Designing a minibinder against a RICIN domain-containing protein from Actinoplanes

A lone phenylalanine is the only aromatic residue in the site considered here, which belongs to a RICIN domain-containing protein from Actinoplanes. It lies on a strand, while most of the site is made of loops rich in small side chains and asparagines. The binder is a helical miniprotein of 64 residues. Every structure and every effect on binding described here is a computed estimate that has not been tested by experiment.

Target sequence, possibly one domain of the full protein: MVPPAADRVGRILGVGGLCLDLNGAVAVDDNHIQVFTCNDTAAQRWTVAADGTLRVMGKCAVAADDGTVRITGCDGRPAAQWRAGGNGTLLQLATGDCLTDPGSGTRSGTGVRIEDCSGAERQRWQLP

Starting binder sequence: QKFTLKEILKGLKYAKENSDKENVRKYAEKNLDEIKKAKSPQAYAEEKSEQLNGFLEYLIAKLQ

The predicted pose of the binder on its target:
């Protein structure tokens, strides 16, 4: 079995060249994750952690019941577990769904969601 | 680079007074209130350093 990779830090690029972004850089639980024009700030500096979490500004990305993606404390919950798949997908382990830009890279400020994995470009991400 | 307490206070006051986003204004106001109540404003800022420094990065980027 391959040992876990080290943490990797950097931007996460979606279709259309938008960056995964913490809305408003407000690191308060339940604030949402979006795609946004890349701006090289802490709100777009992600840690793709060896423990399977995606971290930004000290918080963990979590799939919410309504299909949105938000931040929470990094407390080990299954809804905060992500895996990089083939073809650039980011799989949410608790649901089997894929991280998705529903705007397909056309609109800065679009909230990301989890949706059925389809192979679409709006579900493809470049990791650091 | 860490921002100093002085810079953090200036940024929070700016955001409270000038941001067009309600969540940003409320976050700024809350932190200003907590700093006023804190026995050690410096210790408060250091405890929340990652969050406050990231927030100030965002504010500076918007001034571009």
């Amino acid at each position: 079995m391959v040992p876990p990779a080290a943490d990797r830090v950097g931007r996460i690029l979606g279709v259309g060249g938008l960056c995964l972004d913490l809305n408003g850089a407000v690191a308060v639980d339940d604030n949402h994750i979006q795609v946004f024009t890349c701006n090289d700030t802490a709100a777009q500096r992600w840690t793709v952690a060896a423990d399977g979490t995606l971290r930004v500004m000290g918080k963990c990305a979590v799939a919410a019941d309504d299909g949105t993606v938000r931040i929470t404390g990094c407390d080990g919950r299954p809804a905060a577990q992500w895996r990089a798949g083939g073809n650039g997908t980011l799989l949410q382990l608790a649901t089997g769904d894929c991280l998705t830009d529903p705007g397909s890279g056309t609109r800065s400020g679009t909230g990301v969601r989890i949706e059925d994995c389809s192979g679409a470009e709006r579900q493809r991400w470049q990791l650091p | 680079q860490k921002f100093t307490l002085k810079e953090i206070l200036k940024g929070l006051k700016y955001a409270k007074e000038n941001s067009d986003k309600e969540n940003v204004r409320k976050y700024a106001e809350k932190n200003l209130d907590e700093i006023k109540k804190a026995k050690s404003p410096q210790a408060y800022a250091e405890e929340k350093s990652e969050q406050l420094n990231g927030f100030l990065e965002y504010l500076i980027a918007k001034l571009q």

In the starting model, the binder's Lys21, in a loop, forms a hydrogen bond with target Asn23, and Tyr27 on helix 2 rests against target Val26 and Val28. Helix 3 supplies the rest. Its Glu50 and Gln51 lie by target Met57, with Gln51 also meeting Ala27. Its Glu57 forms a salt bridge with target Arg45 and a hydrogen bond to the backbone of Ala42, and its Tyr58 covers target Gly24 and Ala25.

Each trial makes one substitution in the best design so far, called the reference, and is compared with it. Substitutions are always in the binder.

1. For this binder, histidine in place of Tyr58 is predicted to hinder binding. The tyrosine, on helix 3, lies over target Gly24 and Ala25, whose minimal side chains leave room for a broad ring to approach the backbone. With histidine, the model finds no dependable placement for the binder. The smaller, more polar ring probably covers this patch less well. The starting design remains the reference.

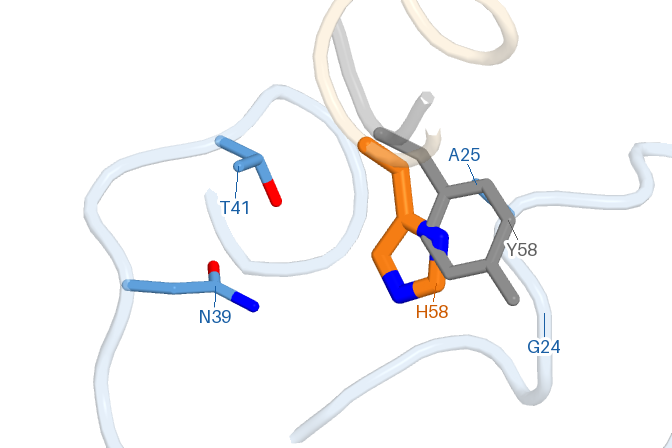
Histidine in place of Tyr58 near target Gly24, Ala25, Asn39 and Thr41, with the old side chain in gray, the new one in orange and the target's residues in blue. Each close-up shows one of several predicted models, with close polar atoms joined by dashes; the description keeps to bonds found in a majority of the models.

2. Carrying methionine in place of Val24, the binder is improved in predicted binding relative to the reference. The valine, on helix 2, only grazes target Gly24 and Val26, whereas methionine settles against Gly24. Helix 3 gains contacts too: Phe55 meets target Val26, and Glu57 and Tyr58 meet target Thr41. A longer, flexible nonpolar side chain plausibly fills the space beside the glycine and helps seat both helices. Met24 is carried forward.

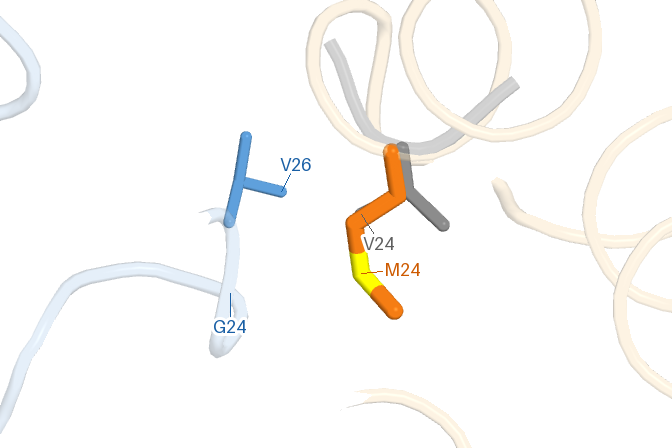
Methionine in place of Val24, shown with target Gly24 and Val26.

3. The binder with tryptophan in place of Asn23 is predicted to be a far weaker hit than the reference. This helix 2 asparagine makes only glancing contact with the target's own Asn23, Val26 and Asn31, and the tryptophan variant cannot be positioned reliably. Light contact need not mean spare room: the bulky indole may simply not fit against this partly polar surface. The substitution is dropped.

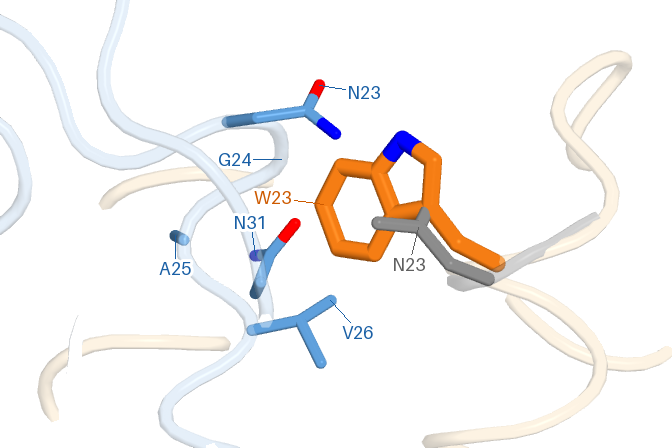
Tryptophan in place of binder Asn23, laid onto the earlier design's pose, with target Asn23, Gly24, Ala25, Val26 and Asn31.

4. Predicted binding by the variant with alanine in place of Phe55 trails that of the reference by a wide margin. The phenylalanine extends from helix 3 to target Val26, a pairing that shields nonpolar surface from water. Without the ring, the modelled complex has no settled arrangement. A methyl group presumably cannot span the gap, and the ring may also support the binder's own fold. Phe55 stays.

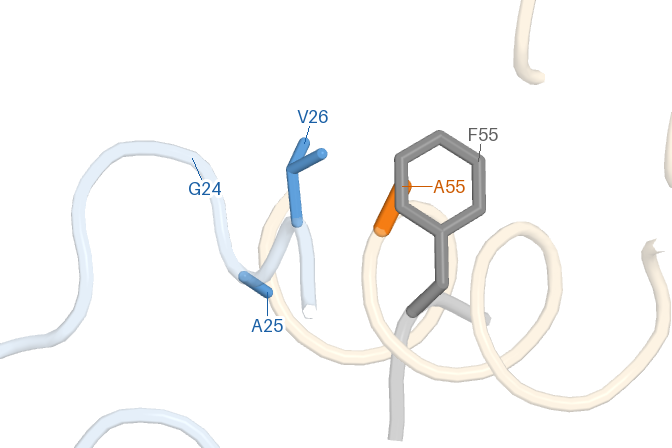
Alanine in place of Phe55, shown with target Gly24, Ala25 and Val26.

5. With leucine in place of Lys62, predicted affinity increases greatly relative to the reference. The lysine, near the end of helix 3, has no lasting contact with the target. Leucine lies against target Phe36, the site's aromatic residue, and its branched hydrocarbon suits that ring without bringing a charge that needs solvating. Binder Tyr58 now also touches target Asp21 and forms a hydrogen bond with it, and Ala61 meets target Asn39, although Gln51 leaves target Ala27. The new hydrophobic contact appears to anchor this end of the helix. Leu62 joins Met24 in the reference.

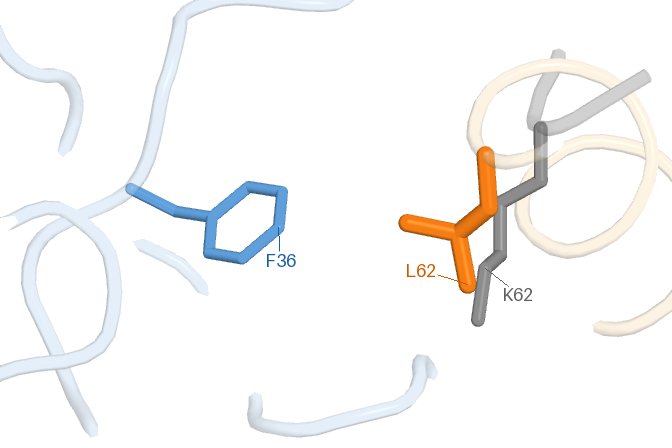
Leucine in place of Lys62, shown with target Phe36.

6. With methionine in place of Tyr58, the binder is expected to underperform the reference badly. By now the tyrosine nestles among target Asp21, Gly24, Ala25, Thr41 and Ala43, and is hydrogen-bonded to the aspartate. The methionine variant yields no trustworthy binding geometry. It offers neither a flat ring nor a hydroxyl, which suggests that nonpolar bulk alone is not enough here. Tyr58 is kept.

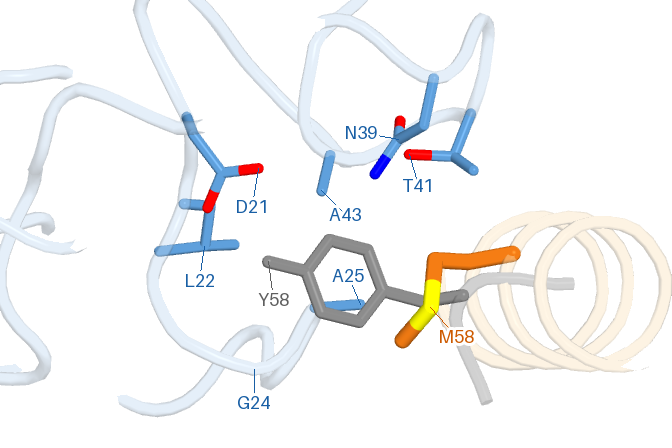
Methionine in place of Tyr58, with target residues including Asp21, Gly24, Ala25, Thr41 and Ala43.

7. For this binder, serine in place of Asn23 is predicted to be roughly binding-neutral. In the current reference, the binder's asparagine forms hydrogen bonds with the backbone of target Asn23 and with target Asn31. Serine only brushes target Asn23 and Val26, while binder Gln51 regains its contact with target Ala27. Those hydrogen bonds therefore seem dispensable, at least when a small polar residue takes over, or else the regained contact offsets their loss. With no clear gain, the reference keeps asparagine.

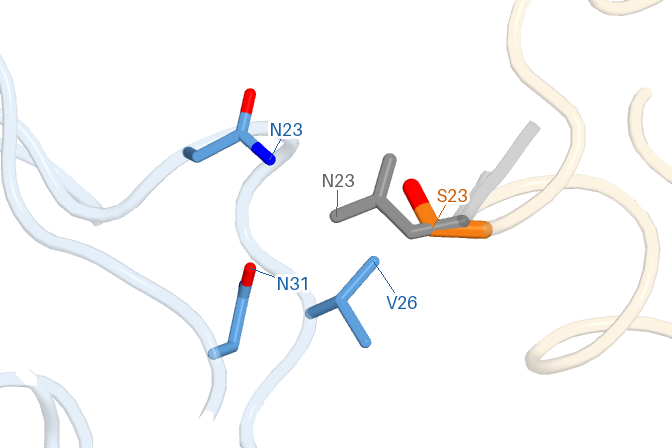
Serine in place of binder Asn23, shown with target Asn23, Val26 and Asn31.

8. Carrying glutamate in place of Lys21, the binder is severely impaired in predicted binding relative to the reference. The lysine reaches from its loop to form a hydrogen bond with target Asn23, and the glutamate variant has no convincing docked position. Charge and length change together, and glutamate can itself accept a hydrogen bond from an amide, so the contacts do not reveal the cause. The reference is unchanged.

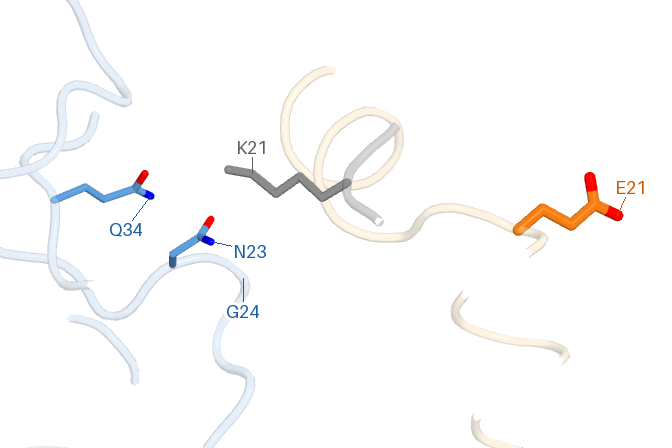
Glutamate in place of Lys21, laid onto the earlier design's pose, with target Asn23, Gly24 and Gln34.

9. The binder with alanine in place of Asn23 is a much weaker predicted hit than the reference. Alanine cannot reproduce the asparagine's hydrogen bonds to target Asn23 and Asn31, and the binder's placement becomes uncertain. Yet serine loses those bonds at no evident cost, so their absence is not a full explanation. Taken together, the variants suggest that this position prefers a side chain that is both compact and polar. Alanine is not adopted.

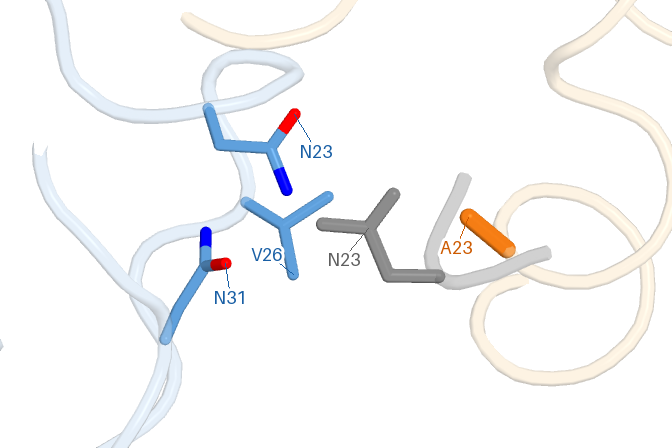
Alanine in place of binder Asn23, laid onto the earlier design's pose, with target Asn23, Val26 and Asn31.

10. Computed binding by the variant with aspartate in place of Met24 falls far behind that of the reference. Methionine lies against target Gly24, whereas with aspartate the model cannot settle on a complex. A short, charged side chain is likely a poor substitute, since it has less reach and would have to shed water beside the glycine and the nonpolar target Val26. Met24 remains.

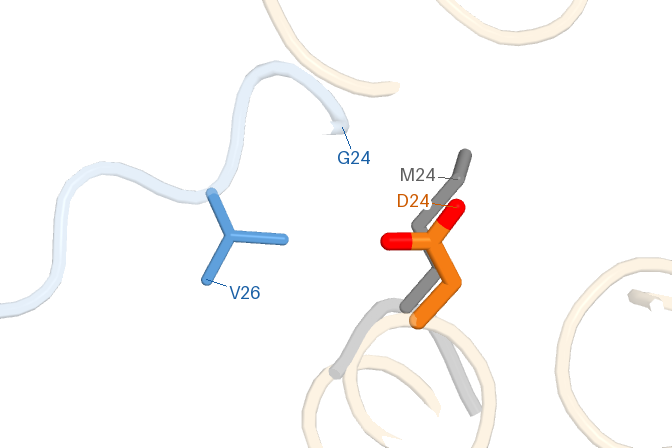
Aspartate in place of Met24, laid onto the earlier design's pose, with target Gly24 and Val26.

11. With leucine in place of Lys21, predicted affinity decreases sharply relative to the reference. Leucine's side chain cannot take over the hydrogen bond to target Asn23, and no reliable bound arrangement emerges. This loop position probably needs a polar partner for the amide, although the glutamate result shows that polarity alone does not suffice. The substitution is set aside.

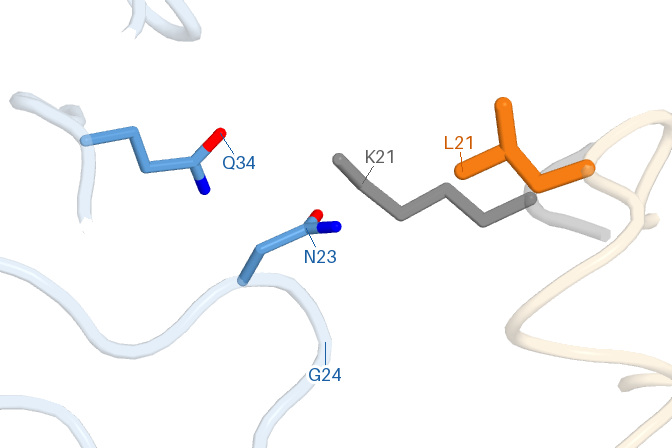
Leucine in place of Lys21, laid onto the earlier design's pose, with target Asn23, Gly24 and Gln34.

12. With serine in place of Ala61, the binder is predicted to underperform the reference by a large margin. The alanine, on helix 3, fits snugly against target Asn39, while serine only skims Asn39 and Thr41. The added hydroxyl gains no hydrogen bond to the target, and serine is less favorable in a helix. Either may contribute, though the small change in contacts hardly accounts for so large an effect. Ala61 is retained.

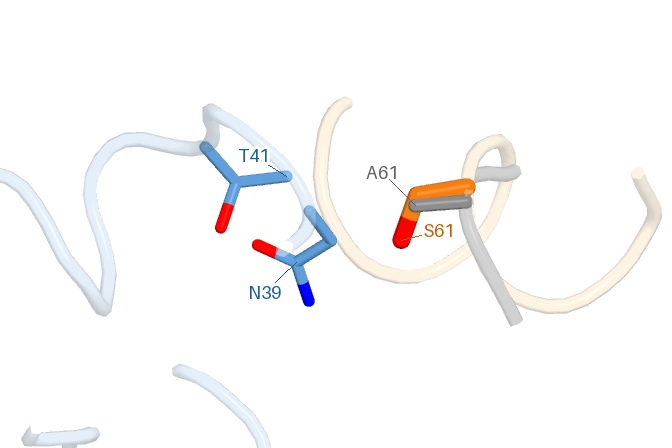
Serine in place of Ala61, shown with target Asn39 and Thr41.

13. For this binder, valine in place of Met24, a return to the starting residue, is predicted to hinder binding greatly. Valine does sit against target Gly24 this time, so the main differences lie elsewhere. Binder Asn23 loses its hydrogen bond to the backbone of target Asn23, and Tyr58 loses both its hydrogen bond and its packing with target Asp21. Renewed contact between Gln51 and target Ala27 does not compensate. Methionine thus seems to matter for how it seats the surrounding residues, and it stays.

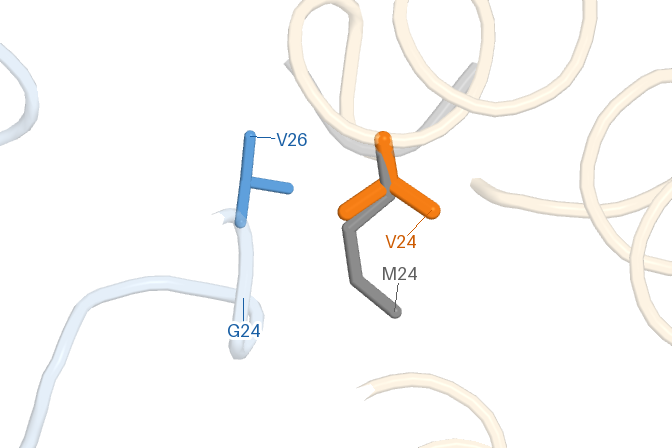
Valine in place of Met24, shown with target Gly24 and Val26.

14. Carrying histidine in place of Tyr58, now alongside Met24 and Leu62, the binder is strongly impaired in predicted binding relative to the reference. Histidine still covers target Gly24 and Ala25, but lacks the tyrosine's contacts with Thr41, Ala43 and Asp21, including the hydrogen bond. Further along helix 3, Ala61 parts from target Asn39 and Leu62 from target Phe36, while Gln51 returns to target Ala27. Tyrosine's greater reach apparently helps hold the whole end of the helix in position, and the reference keeps it.

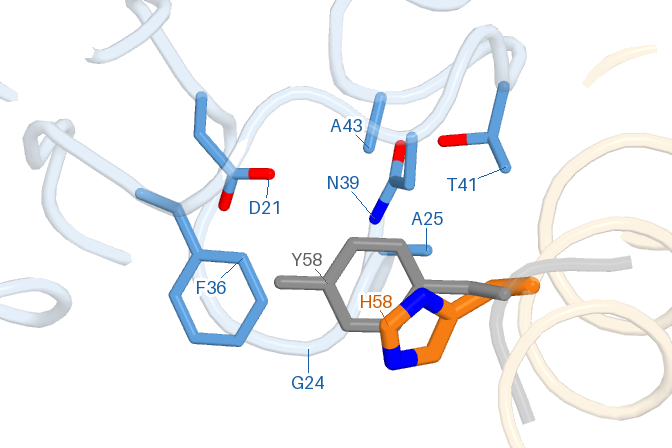
Histidine in place of Tyr58, with target Asp21, Gly24, Ala25, Phe36, Asn39, Thr41 and Ala43.

15. The binder with aspartate in place of Lys21 is predicted to be a stronger hit than the reference. Like the lysine, aspartate forms a hydrogen bond with target Asn23. Nearby, binder Asn23 shifts its own hydrogen bond from that residue's backbone to its side chain. Since glutamate fares poorly with the same charge, negative charge alone cannot be the reason. The shorter side chain may present its carboxylate at a better distance, or may suit the turn into helix 2. Binder Asp21 is carried forward.

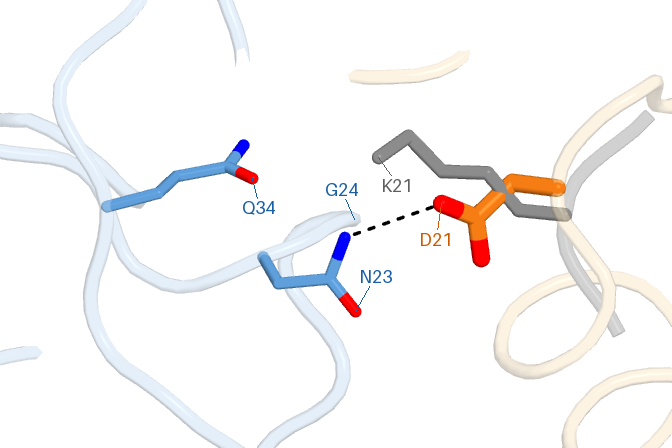
Aspartate in place of Lys21, shown with target Asn23, Gly24 and Gln34.

16. Predicted binding by the variant with histidine in place of Tyr58, this time with binder Asp21 present, trails that of the reference by far. The binder shifts on the target. Histidine lies against target Gly24 and Phe36 and forms a hydrogen bond to the Gly24 backbone, giving up the tyrosine's hold on target Asp21, Ala25, Thr41 and Ala43. Gln51 picks up target Met57 and Ala61 picks up target Phe36, but helix 2 loosens: binder Asn23 loses its hydrogen bond to target Asn23, Met24 leaves target Gly24, and Tyr27 leaves target Val28. The new contacts seem to come at the expense of more valuable ones, and Tyr58 stays.

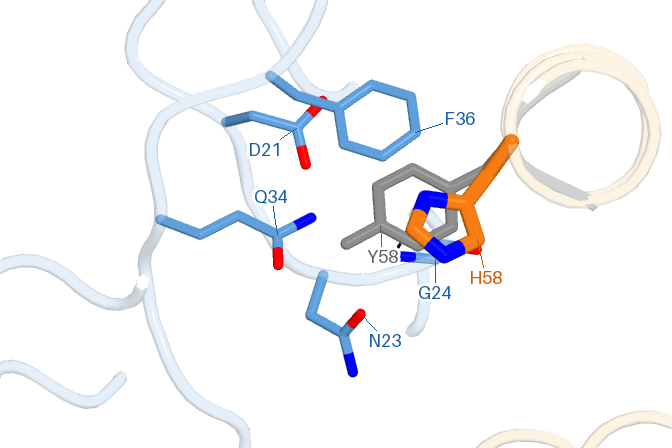
Histidine in place of Tyr58, with the old binder laid onto the new pose and target Asp21, Asn23, Gly24, Gln34 and Phe36 drawn.

The best design overall is that of trial 15, with aspartate in place of Lys21, methionine in place of Val24 and leucine in place of Lys62. It is predicted to bind far better than the starting design, and its interface is modelled with confidence.

Final binder sequence: QKFTLKEILKGLKYAKENSDDENMRKYAEKNLDEIKKAKSPQAYAEEKSEQLNGFLEYLIALLQ

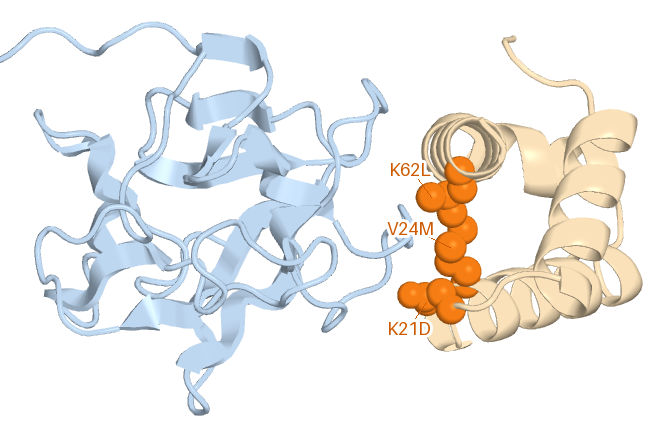
The whole final complex, with the target in pale blue, the binder in pale orange and the side chains that differ from the start as orange spheres.

For this target, the predictions favor an interface centered on binder Tyr58, with its ring over target Gly24 and Ala25 and its hydroxyl reaching target Asp21. Around it they favor nonpolar side chains of matching size: methionine at position 24 against target Gly24, phenylalanine at 55 against target Val26, alanine at 61 against target Asn39, and leucine at 62 against target Phe36. Facing the target's Asn23 and Asn31, they favor compact polar residues, namely aspartate at binder position 21 and asparagine or serine at 23. Binder Tyr27 on target Val26 and Val28, Gln51 on target Ala27, and Glu57 paired with target Arg45 complete the modelled interface, but their importance is untested because none is varied.

The predictions disfavor histidine or methionine at binder position 58, alanine at 55, serine at 61, and valine or aspartate at 24. They also disfavor tryptophan or alanine at 23 and glutamate or leucine at 21. Chemical class alone is a poor guide at this site, where side chains as similar as aspartate and glutamate give opposite predicted results.